# Substitutions in a minibinder against corrinoid adenosyltransferase

Target, corrinoid adenosyltransferase: MGNRLSKIYTRTGDGGTTGLGDGSRVGKDSVRVTSYGTVDEANSTIGLVLASDVPDDVRDLLTAVQHQLFDLGGELCIPGHAAITDDDVTRLEQQLDRFNADLPVLREFILPGGGEAAARCHIARTVVRRAERETVALSRVETVRPEAVRYLNRLSDLLFVLARVLARASGHGEVLWNHERRKG

Starting binder: SRIRRLRRRLRRALSAEFGGDDREARRLAVQLVRVEKSRRARLFFARIVYGLEMGHPTVEEALAAVRRFEAQ

Computed backbone of the complex, before any changes:
Amino acid sequence: MGNRLSKIYTRTGDGGTTGLGDGSRVGKDSVRVTSYGTVDEANSTIGLVLASDVPDDVRDLLTAVQHQLFDLGGELCIPGHAAITDDDVTRLEQQLDRFNADLPVLREFILPGGGEAAARCHIARTVVRRAERETVALSRVETVRPEAVRYLNRLSDLLFVLARVLARASGHGEVLWNHERRKG
Amino acid sequence: SRIRRLRRRLRRALSAEFGGDDREARRLAVQLVRVEKSRRARLFFARIVYGLEMGHPTVEEALAAVRRFEAQ
């Protein structure tokens, strides 16, 4: 069969193993690519949550987050470009507080689970936490606006709250860590 | 103007008629991010850069998006 994937193949990134350059720039470029590549992965995992049966208000919120993560990816991809605003971070905090207000106080640690949507949301949370650490690593060698890091940090907190909401909505409830498994 | 010339060059670089040059398109879109006067335009061309880097959109999809953006 012919090469029907030629457009994908014609990306100039055929040398994924090459380190051509002055070394210090290759290292910085690798950290930058890692940062926005993991933001892309985080956005994809949120898409997986949205592929589940989720409440409409959660769906609307996560759809807005996907747009903001795309803008953040652009900010990290292009040195000097600013996209995420302080208002974006504040809106995450407001939504977090809104959803959290109706959740019961936890008396035990929970396991990441409680139905398919909640489990997928916990995956998204952990990928966002990794994106945050990688963006912090970038900030040590390049200028990164504090809003970018704060957005990822707050998003991981929001995703934890949303995973609790989703577990409860599923009818499975939240899965508690069973510390009684070790009696002696 | 410089912006109009850059946008025209970007459309050409994205065009299958001119061989669809992904690397050149990204380079031109970065230049547009740096010179565009409105935040709306800067965010748009940054999405083109990042999307091409991540493999979604394709060059054809990016051209269509640029044409839609310019028609507004």
């Amino acid at each position: 069969m012919g090469n029907r994937l030629s457009k994908i193949y014609t990306r100039t990134g055929d040398g994924g193993t090459t380190g051509l350059g002055d070394g210090s720039r290759v290292g910085k470029d690798s950290v930058r690519v890692t940062s926005y590549g993991t933001v892309d992965e985080a956005n994809s995992t949120i898409g997986l949550v949205l592929a589940s049966d989720v409440p409409d208000d959660v769906r609307d919120l996560l759809t807005a987050v996907q747009h903001q993560l795309f803008d953040l990816g652009g900010e990290l991809c292009i040195p000097g470009h600013a996209a995420i605003t302080d208002d974006d971070v504040t809106r995450l905090e407001q939504q977090l507080d809104r959803f959290n207000a109706d959740l019961p106080v936890l008396r035990e640690f929970i396991l990441p689970g409680g139905g398919e949507a909640a489990a997928r949301c916990h995956i998204a949370r952990t990928v966002v936490r990794r994106a945050e650490r990688e963006t912090v690593a970038l900030s040590r060698v390049e200028t990164v606006r504090p809003e970018a890091v704060r957005y990822l940090n707050r998003l991981s907190d929001l995703l934890f709250v949303l995973a609790r909401v989703l577990a409860r909505a599923s009818g499975h409830g939240e899965v508690l860590w069973n510390h009684e498994r070790r009696k002696g | 103007s410089r912006i109009r010339r850059l946008r025209r060059r970007l459309r050409r670089a994205l065009s299958a008629e001119f061989g669809g040059d992904d690397r050149e398109a990204r380079r031109l879109a970065v230049q547009l991010v740096r010179v565009e006067k409105s935040r709306r335009a800067r965010l748009f061309f940054a999405r083109i850069v990042y999307g091409l880097e991540m493999g979604h959109p394709t060059v054809e999809e990016a051209l269509a998006a640029v044409r839609r953006f310019e028609a507004q």

All structures and outcomes here were computed rather than measured, with each effect judged by comparing predicted interfaces.

## The third helix and its surroundings

Trial 1 made L43M/R47E/M54D in the starting binder, the first working design, and predicted binding was greatly reduced. Along the binder's third helix, L43 had rested on target A83, R47 had lain against target F70 and formed a salt bridge with D71, and M54 had covered target Y36 and D40. The variant could not be placed reliably. Repulsion between the new carboxylates and the target's aspartates is a plausible cause, though no single substitution can be blamed.

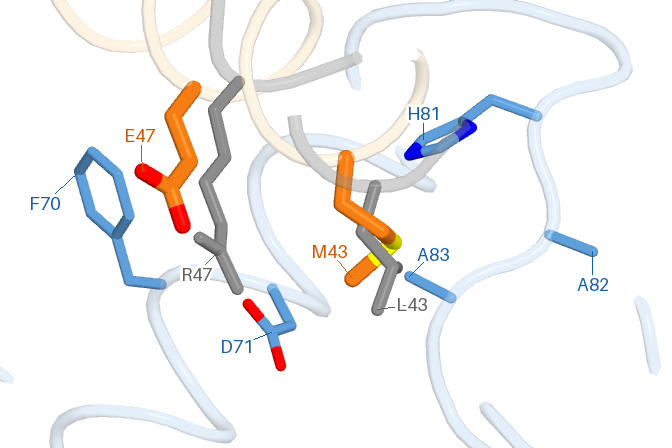
L43M and R47E near target F70, D71 and A83, with old side chains in gray, new ones in orange and target residues in blue. Each close-up shows one of several predicted models, with close polar atoms joined by dashes; the text goes by what most predictions agree on, which may be fewer bonds.

Trial 2, V59L in the fourth helix, left predicted binding essentially unchanged. Neither side chain made lasting contact with the target, and the working design kept its valine.

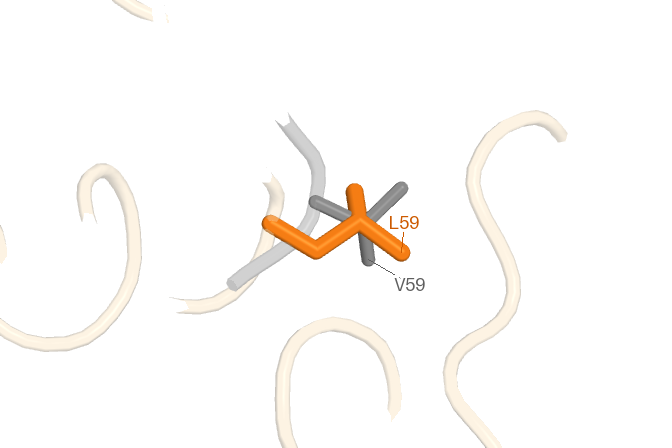
V59L, with no target residue near enough to draw.

Trial 3 combined A46M/Y50T/G55D and brought a large predicted loss. Binder A46 had sat against target H81, while G55, in the loop after the third helix, had no regular partner. Binder Y50 had nestled among target Y36, F70, G73, G74 and C77, hydrogen bonding to the backbone of Y36 and D40. Helical glycines leave an exposed surface that a flat ring can cover and a short threonine probably cannot. Methionine might also have crowded target H81, but no dependable pose emerged to check either idea.

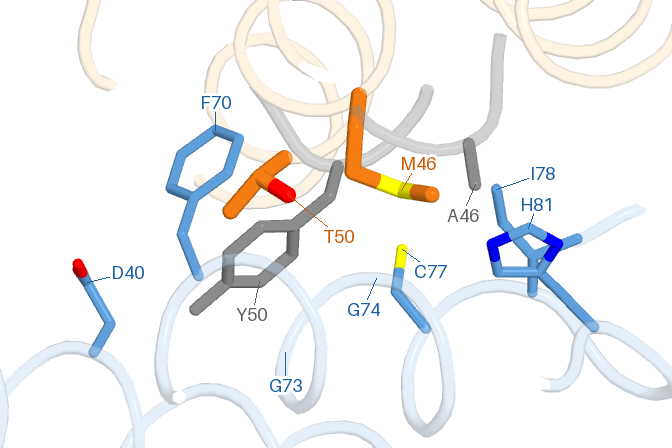
Y50T and A46M with target F70, G73, G74 and H81.

In trial 4, E53A/M54A/G55R reduced predicted binding. Binder A53 still touched target Y36 but lacked the glutamate's hydrogen bond to it and its contact with target C77. Binder A54 only grazed target D40, and R55 found no partner. The binder shifted, losing the hydrogen bonds from its Y50 to target Y36 and from its H56 to target D40, so this end of the helix may help position its neighbours.

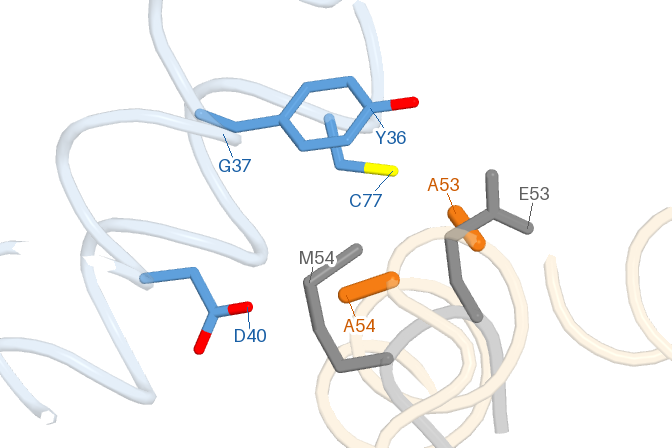
E53A and M54A beside target Y36, D40 and C77.

## The surface between target Y36 and F70

Trial 5 tested Y50L alone, and the result was a predicted loss. Leucine reached only target F70 and G73 and had no hydroxyl to offer the target backbone. As the binder moved, its R47 lost the salt bridge to target D71 and its H56 lost the hydrogen bond to target D40. The tyrosine apparently helped seat the whole helix.

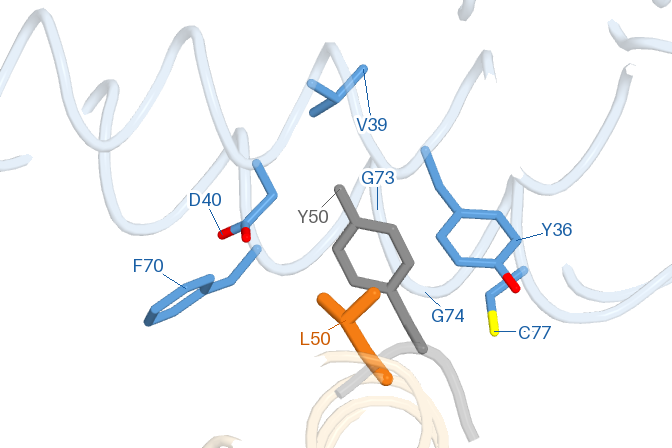
Y50L among target Y36, F70, G73 and G74.

Predicted binding was reduced by M54Y in trial 6. The new ring kept methionine's partners, target Y36 and D40, and also touched target G37 and hydrogen bonded to its backbone. However, the pose changed, breaking the bridge from binder R47 to target D71 and parting binder E53 from target C77. Fitting in a rigid ring seems to have cost more elsewhere than it gained locally.

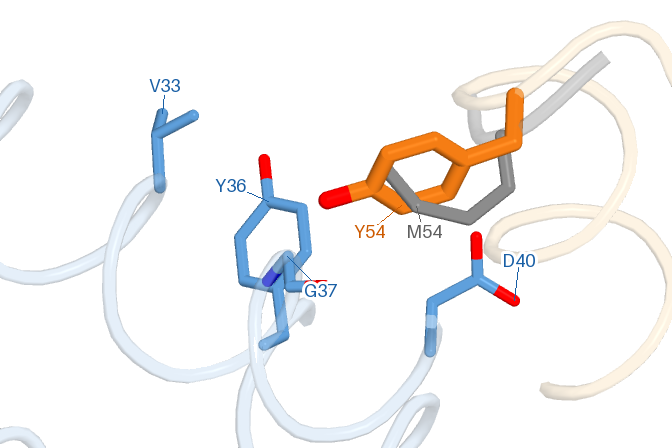
M54Y next to target Y36, G37 and D40.

Trial 7, R42I/L43A/Y50F in the third helix, gave a predicted loss. Binder position 42 only brushed target H81 before and after, while A43 no longer reached target A83. Binder F50 retained most of the tyrosine's packing but, lacking a hydroxyl, neither of its hydrogen bonds. In the altered pose, binder H56 settled against target D40 and F70, and binder R39 lost its hydrogen bond to the backbone of target A83. The effects of the three substitutions cannot be separated.

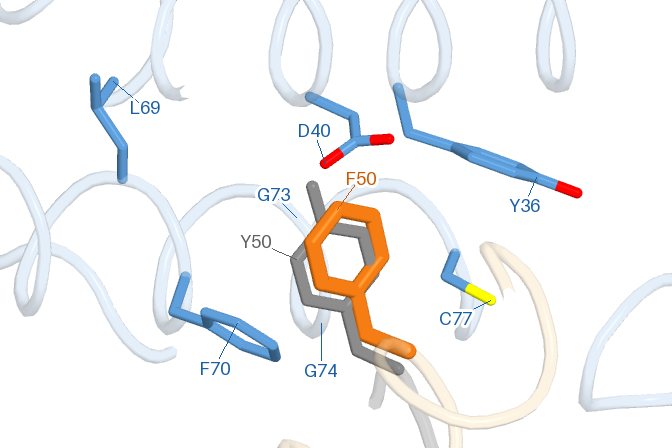
Y50F with target Y36, D40, F70 and G73.

With Y50M in trial 8, predicted binding was reduced. Methionine touched target Y36, D40, G73 and C77 but missed F70 and G74. The binder repositioned, bringing its L43 against target D71 while giving up the R47 salt bridge and the contact between its E53 and target C77. A flexible hydrophobic chain was apparently a poor replacement for a flat ring.

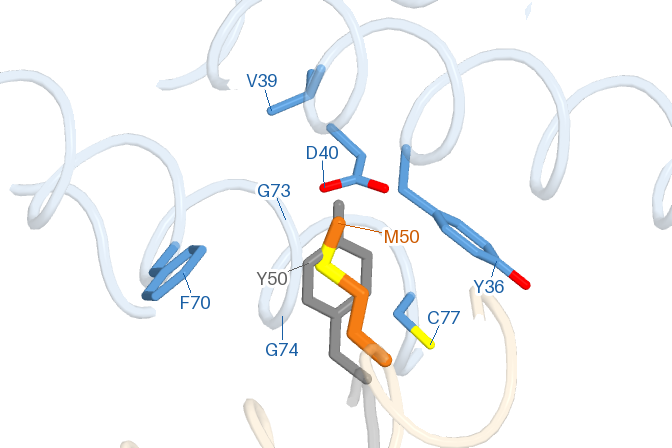
Y50M shown with target Y36, D40, G73 and C77.

## The first loop and the edge near target C77

Trial 9 placed D21S in the binder's first loop, with no appreciable change in predicted binding. The pose moved, but neither residue engaged the target. The starting sequence remained the working design.

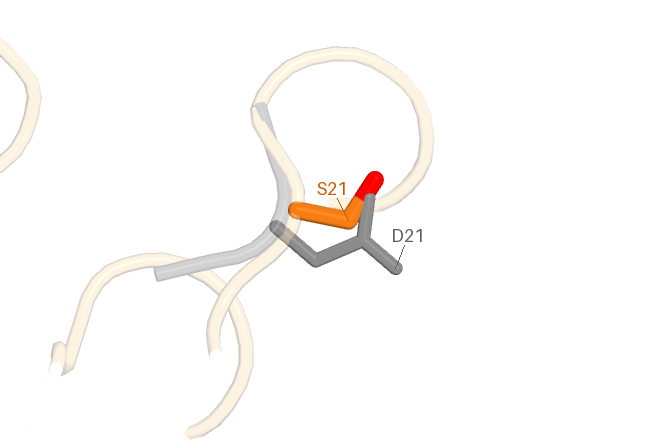
D21S, with no target residue within drawing range.

In trial 10, E53K improved predicted binding and was carried forward. Lysine made the same contacts as glutamate, hydrogen bonding to target Y36 and lying against Y36 and C77, so the contacts do not explain the gain. One possibility is that removing a negative charge suited a target site containing D40 and D71.

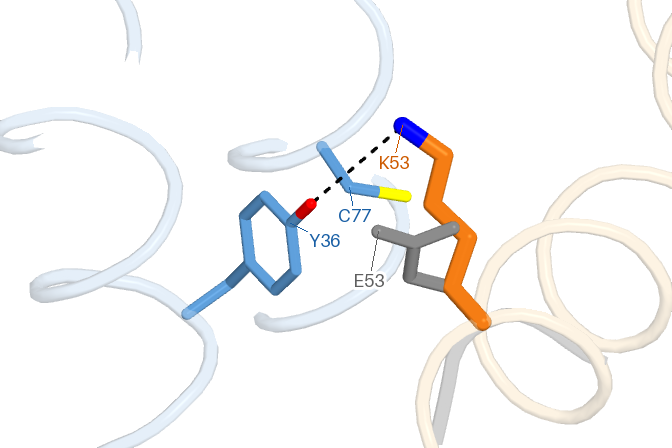
E53K beside target Y36 and C77.

Trial 11, V49T, left predicted binding about level and was not kept. Threonine has nearly the shape of valine and preserved the third helix's contact with target I78. New contacts from binder V30 to target I78 and from binder H56 to target D40 brought no evident benefit.

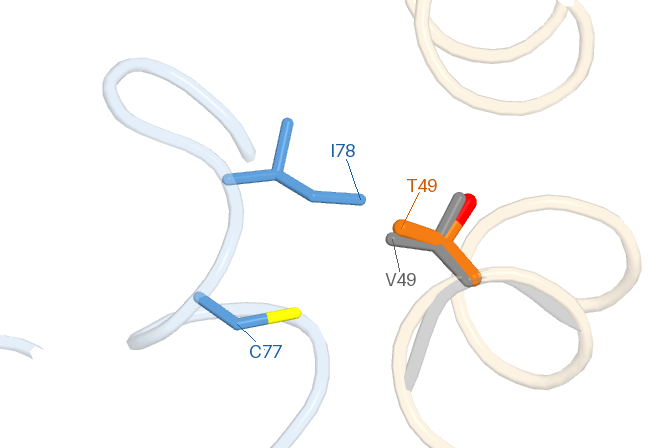
V49T near target C77 and I78, with the old binder laid onto the new pose.

## The scaffold and the loop after the third helix

Trial 12 introduced R7Y/V35A/V59L and produced a predicted gain, so all three joined the working design. These positions, in the first, second and fourth helices, had no persistent target contact before or after. The effect may have come through the binder's own fold. V59L had been neutral alone in an earlier background, but this trial did not show which substitution mattered.

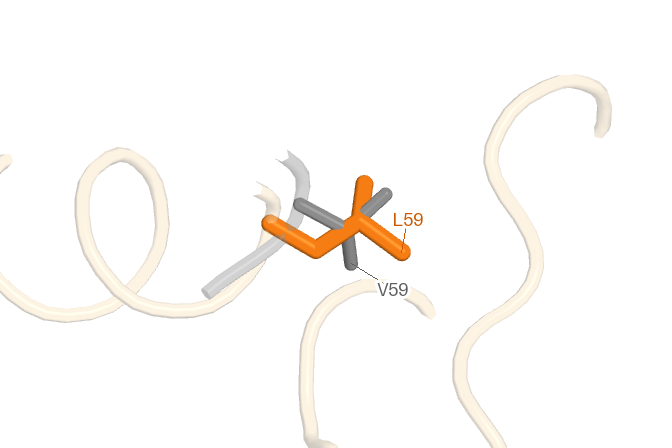
V59L, drawn without target residues because none is close enough.

Predicted binding improved with P57V in trial 13, and the substitution was retained. Neither residue at this loop position held a contact with the target, and binder Y50 actually lost its hydrogen bond to the backbone of target Y36 and its contact with C77. The contacts therefore offer no explanation, although replacing proline might have relaxed the loop next to binder H56.

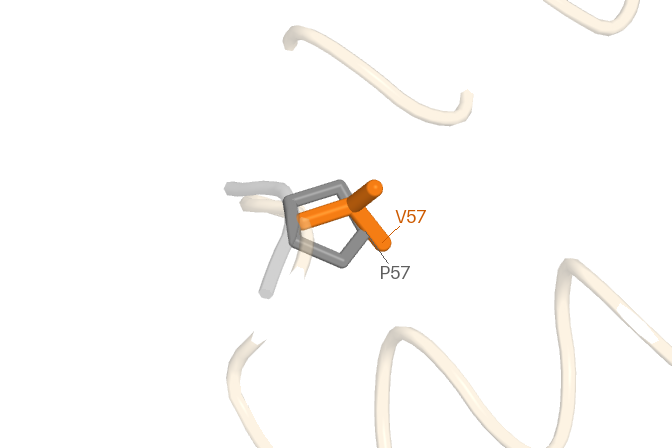
P57V, with the old binder overlaid on the new pose and no target residue close enough to show.

## The contact face of the second and third helices

Trial 14 tried L43M alone, and predicted binding was effectively unchanged. In a shifted pose, methionine kept the contact with target A83 and also reached D71. Leucine stayed in the working design. This tolerance points toward the acidic substitutions as the cause of the loss in trial 1, although the background differed.

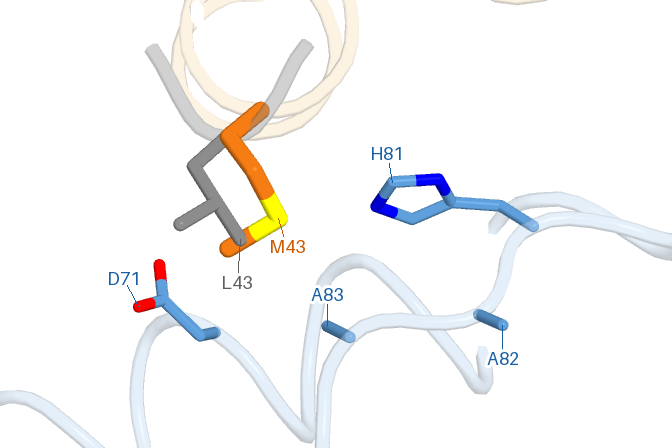
L43M with target D71, H81, A82 and A83.

Trial 15, R34G/Y50W/M54Q, caused a large predicted loss. In the working design, R34 on the second helix hydrogen bonded to the backbone of target P79, and glycine removed that link. Binder W50 left target Y36, gained D40 and C77, and hydrogen bonded to the backbone of G73. Binder Q54 stayed on target Y36 and hydrogen bonded to D40. The binder shifted, losing the packing of its V30 on target I78 and its H56 on target D40. The bulkier ring, the polar glutamine or a helix loosened by glycine could each have contributed.

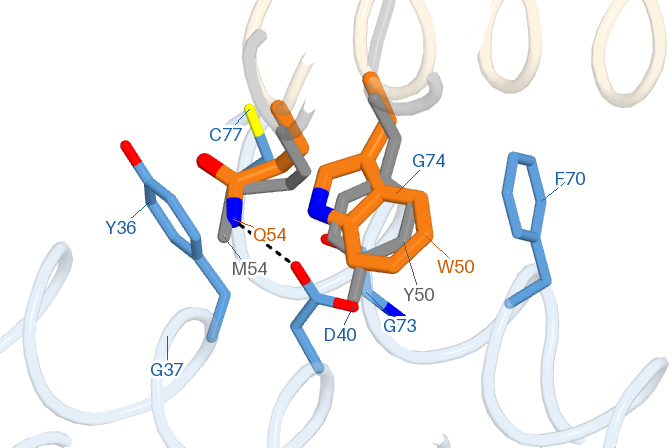
Y50W and M54Q among target Y36, D40, F70 and G73.

F18L/R34K/R47K reduced predicted binding in trial 16. Binder loop position 18 had no steady partner on the target either way. Binder K34 lost the hydrogen bond to target P79, and K47 stayed against target F70 without bridging to D71. Both lysines preserved the charge, so arginine's reach and broad hydrogen bonding group may have mattered, though an effect of F18L on the fold cannot be excluded.

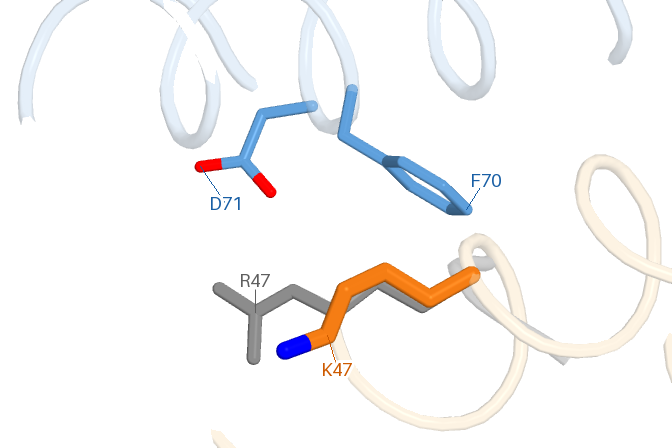
R47K beside target F70 and D71.

Trial 17 made K53A/A65K/R68E, which left predicted binding much the same and was not adopted. Binder positions 65 and 68, in the fourth helix, remained clear of the target. Alanine at 53 gave up both the hydrogen bond and the packing with target Y36. Unless the other substitutions compensated, this suggests that E53K had helped mainly by removing glutamate, and that the loss in trial 4 owed more to M54A or G55R.

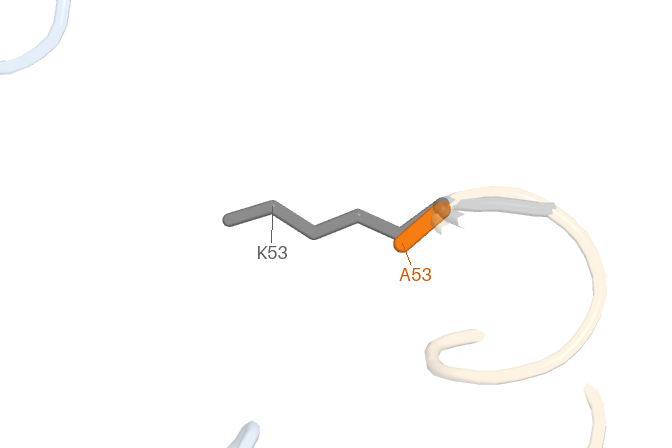
K53A, with the old binder superposed on the new pose and no target residue near enough to draw.

Trial 18 made Y50L in the updated working design, and predicted binding was sharply reduced. Leucine touched target Y36, F70, G73 and G74, as tyrosine had, and C77 too, while binder H56 lost its packing against target D40. These differences hardly account for so large a loss. Presumably a branched side chain can touch the same residues without fitting the surface as closely as the ring.

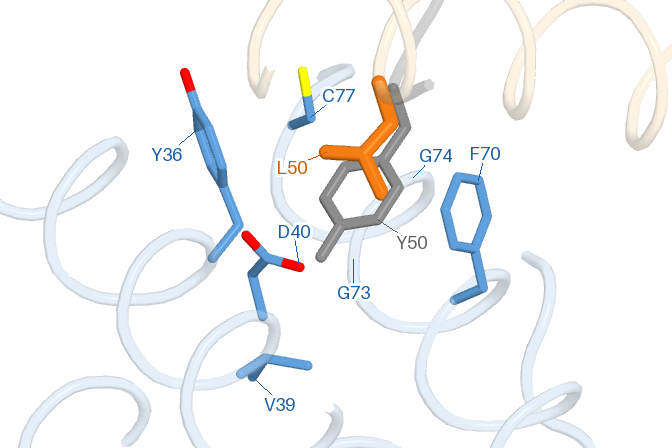
Y50L with target Y36, F70, G73, G74 and C77.

## The whole interface

The best design was the one reached in trial 13, carrying R7Y/V35A/E53K/P57V/V59L. Its predicted binding was greatly improved over the start, and its interface was modelled with confidence.

Final binder: SRIRRLYRRLRRALSAEFGGDDREARRLAVQLVRAEKSRRARLFFARIVYGLKMGHVTLEEALAAVRRFEAQ

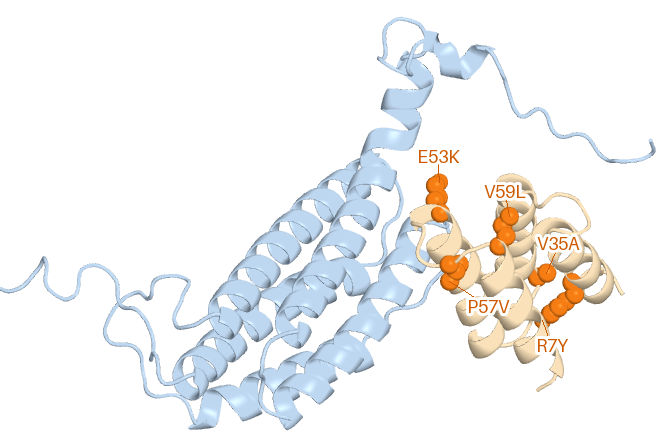
The final complex, with the target in pale blue, the binder in pale orange and side chains that differ from the start as orange spheres.

The predictions favor a binder whose third helix lays a tyrosine at position 50 over target G73 and G74, between Y36 and F70. Around it, they favor arginine at 47 for target D71, methionine at 54 for target Y36 and D40, and arginine at 34 for the backbone of target P79, though the arginines were only replaced in combinations. Lysine was preferred to glutamate at 53, while 43 accepted leucine or methionine and 49 valine or threonine.

The rest of the modelled interface was not tested by single substitutions. Binder V30, V33 and A46 provided small nonpolar side chains for the target loop at I78 and H81, binder R39 hydrogen bonded to the backbone of target A83, and binder H56 met target D40 and F70. Positions away from the target also deserve attention, since they supplied two of the three predicted gains.

The predictions argue against replacing binder Y50, putting tyrosine at 54, and probably against pointing acidic side chains at target D40 and D71. They also give no support to adding a hydrogen bond when it comes with a shifted pose and lost contacts elsewhere.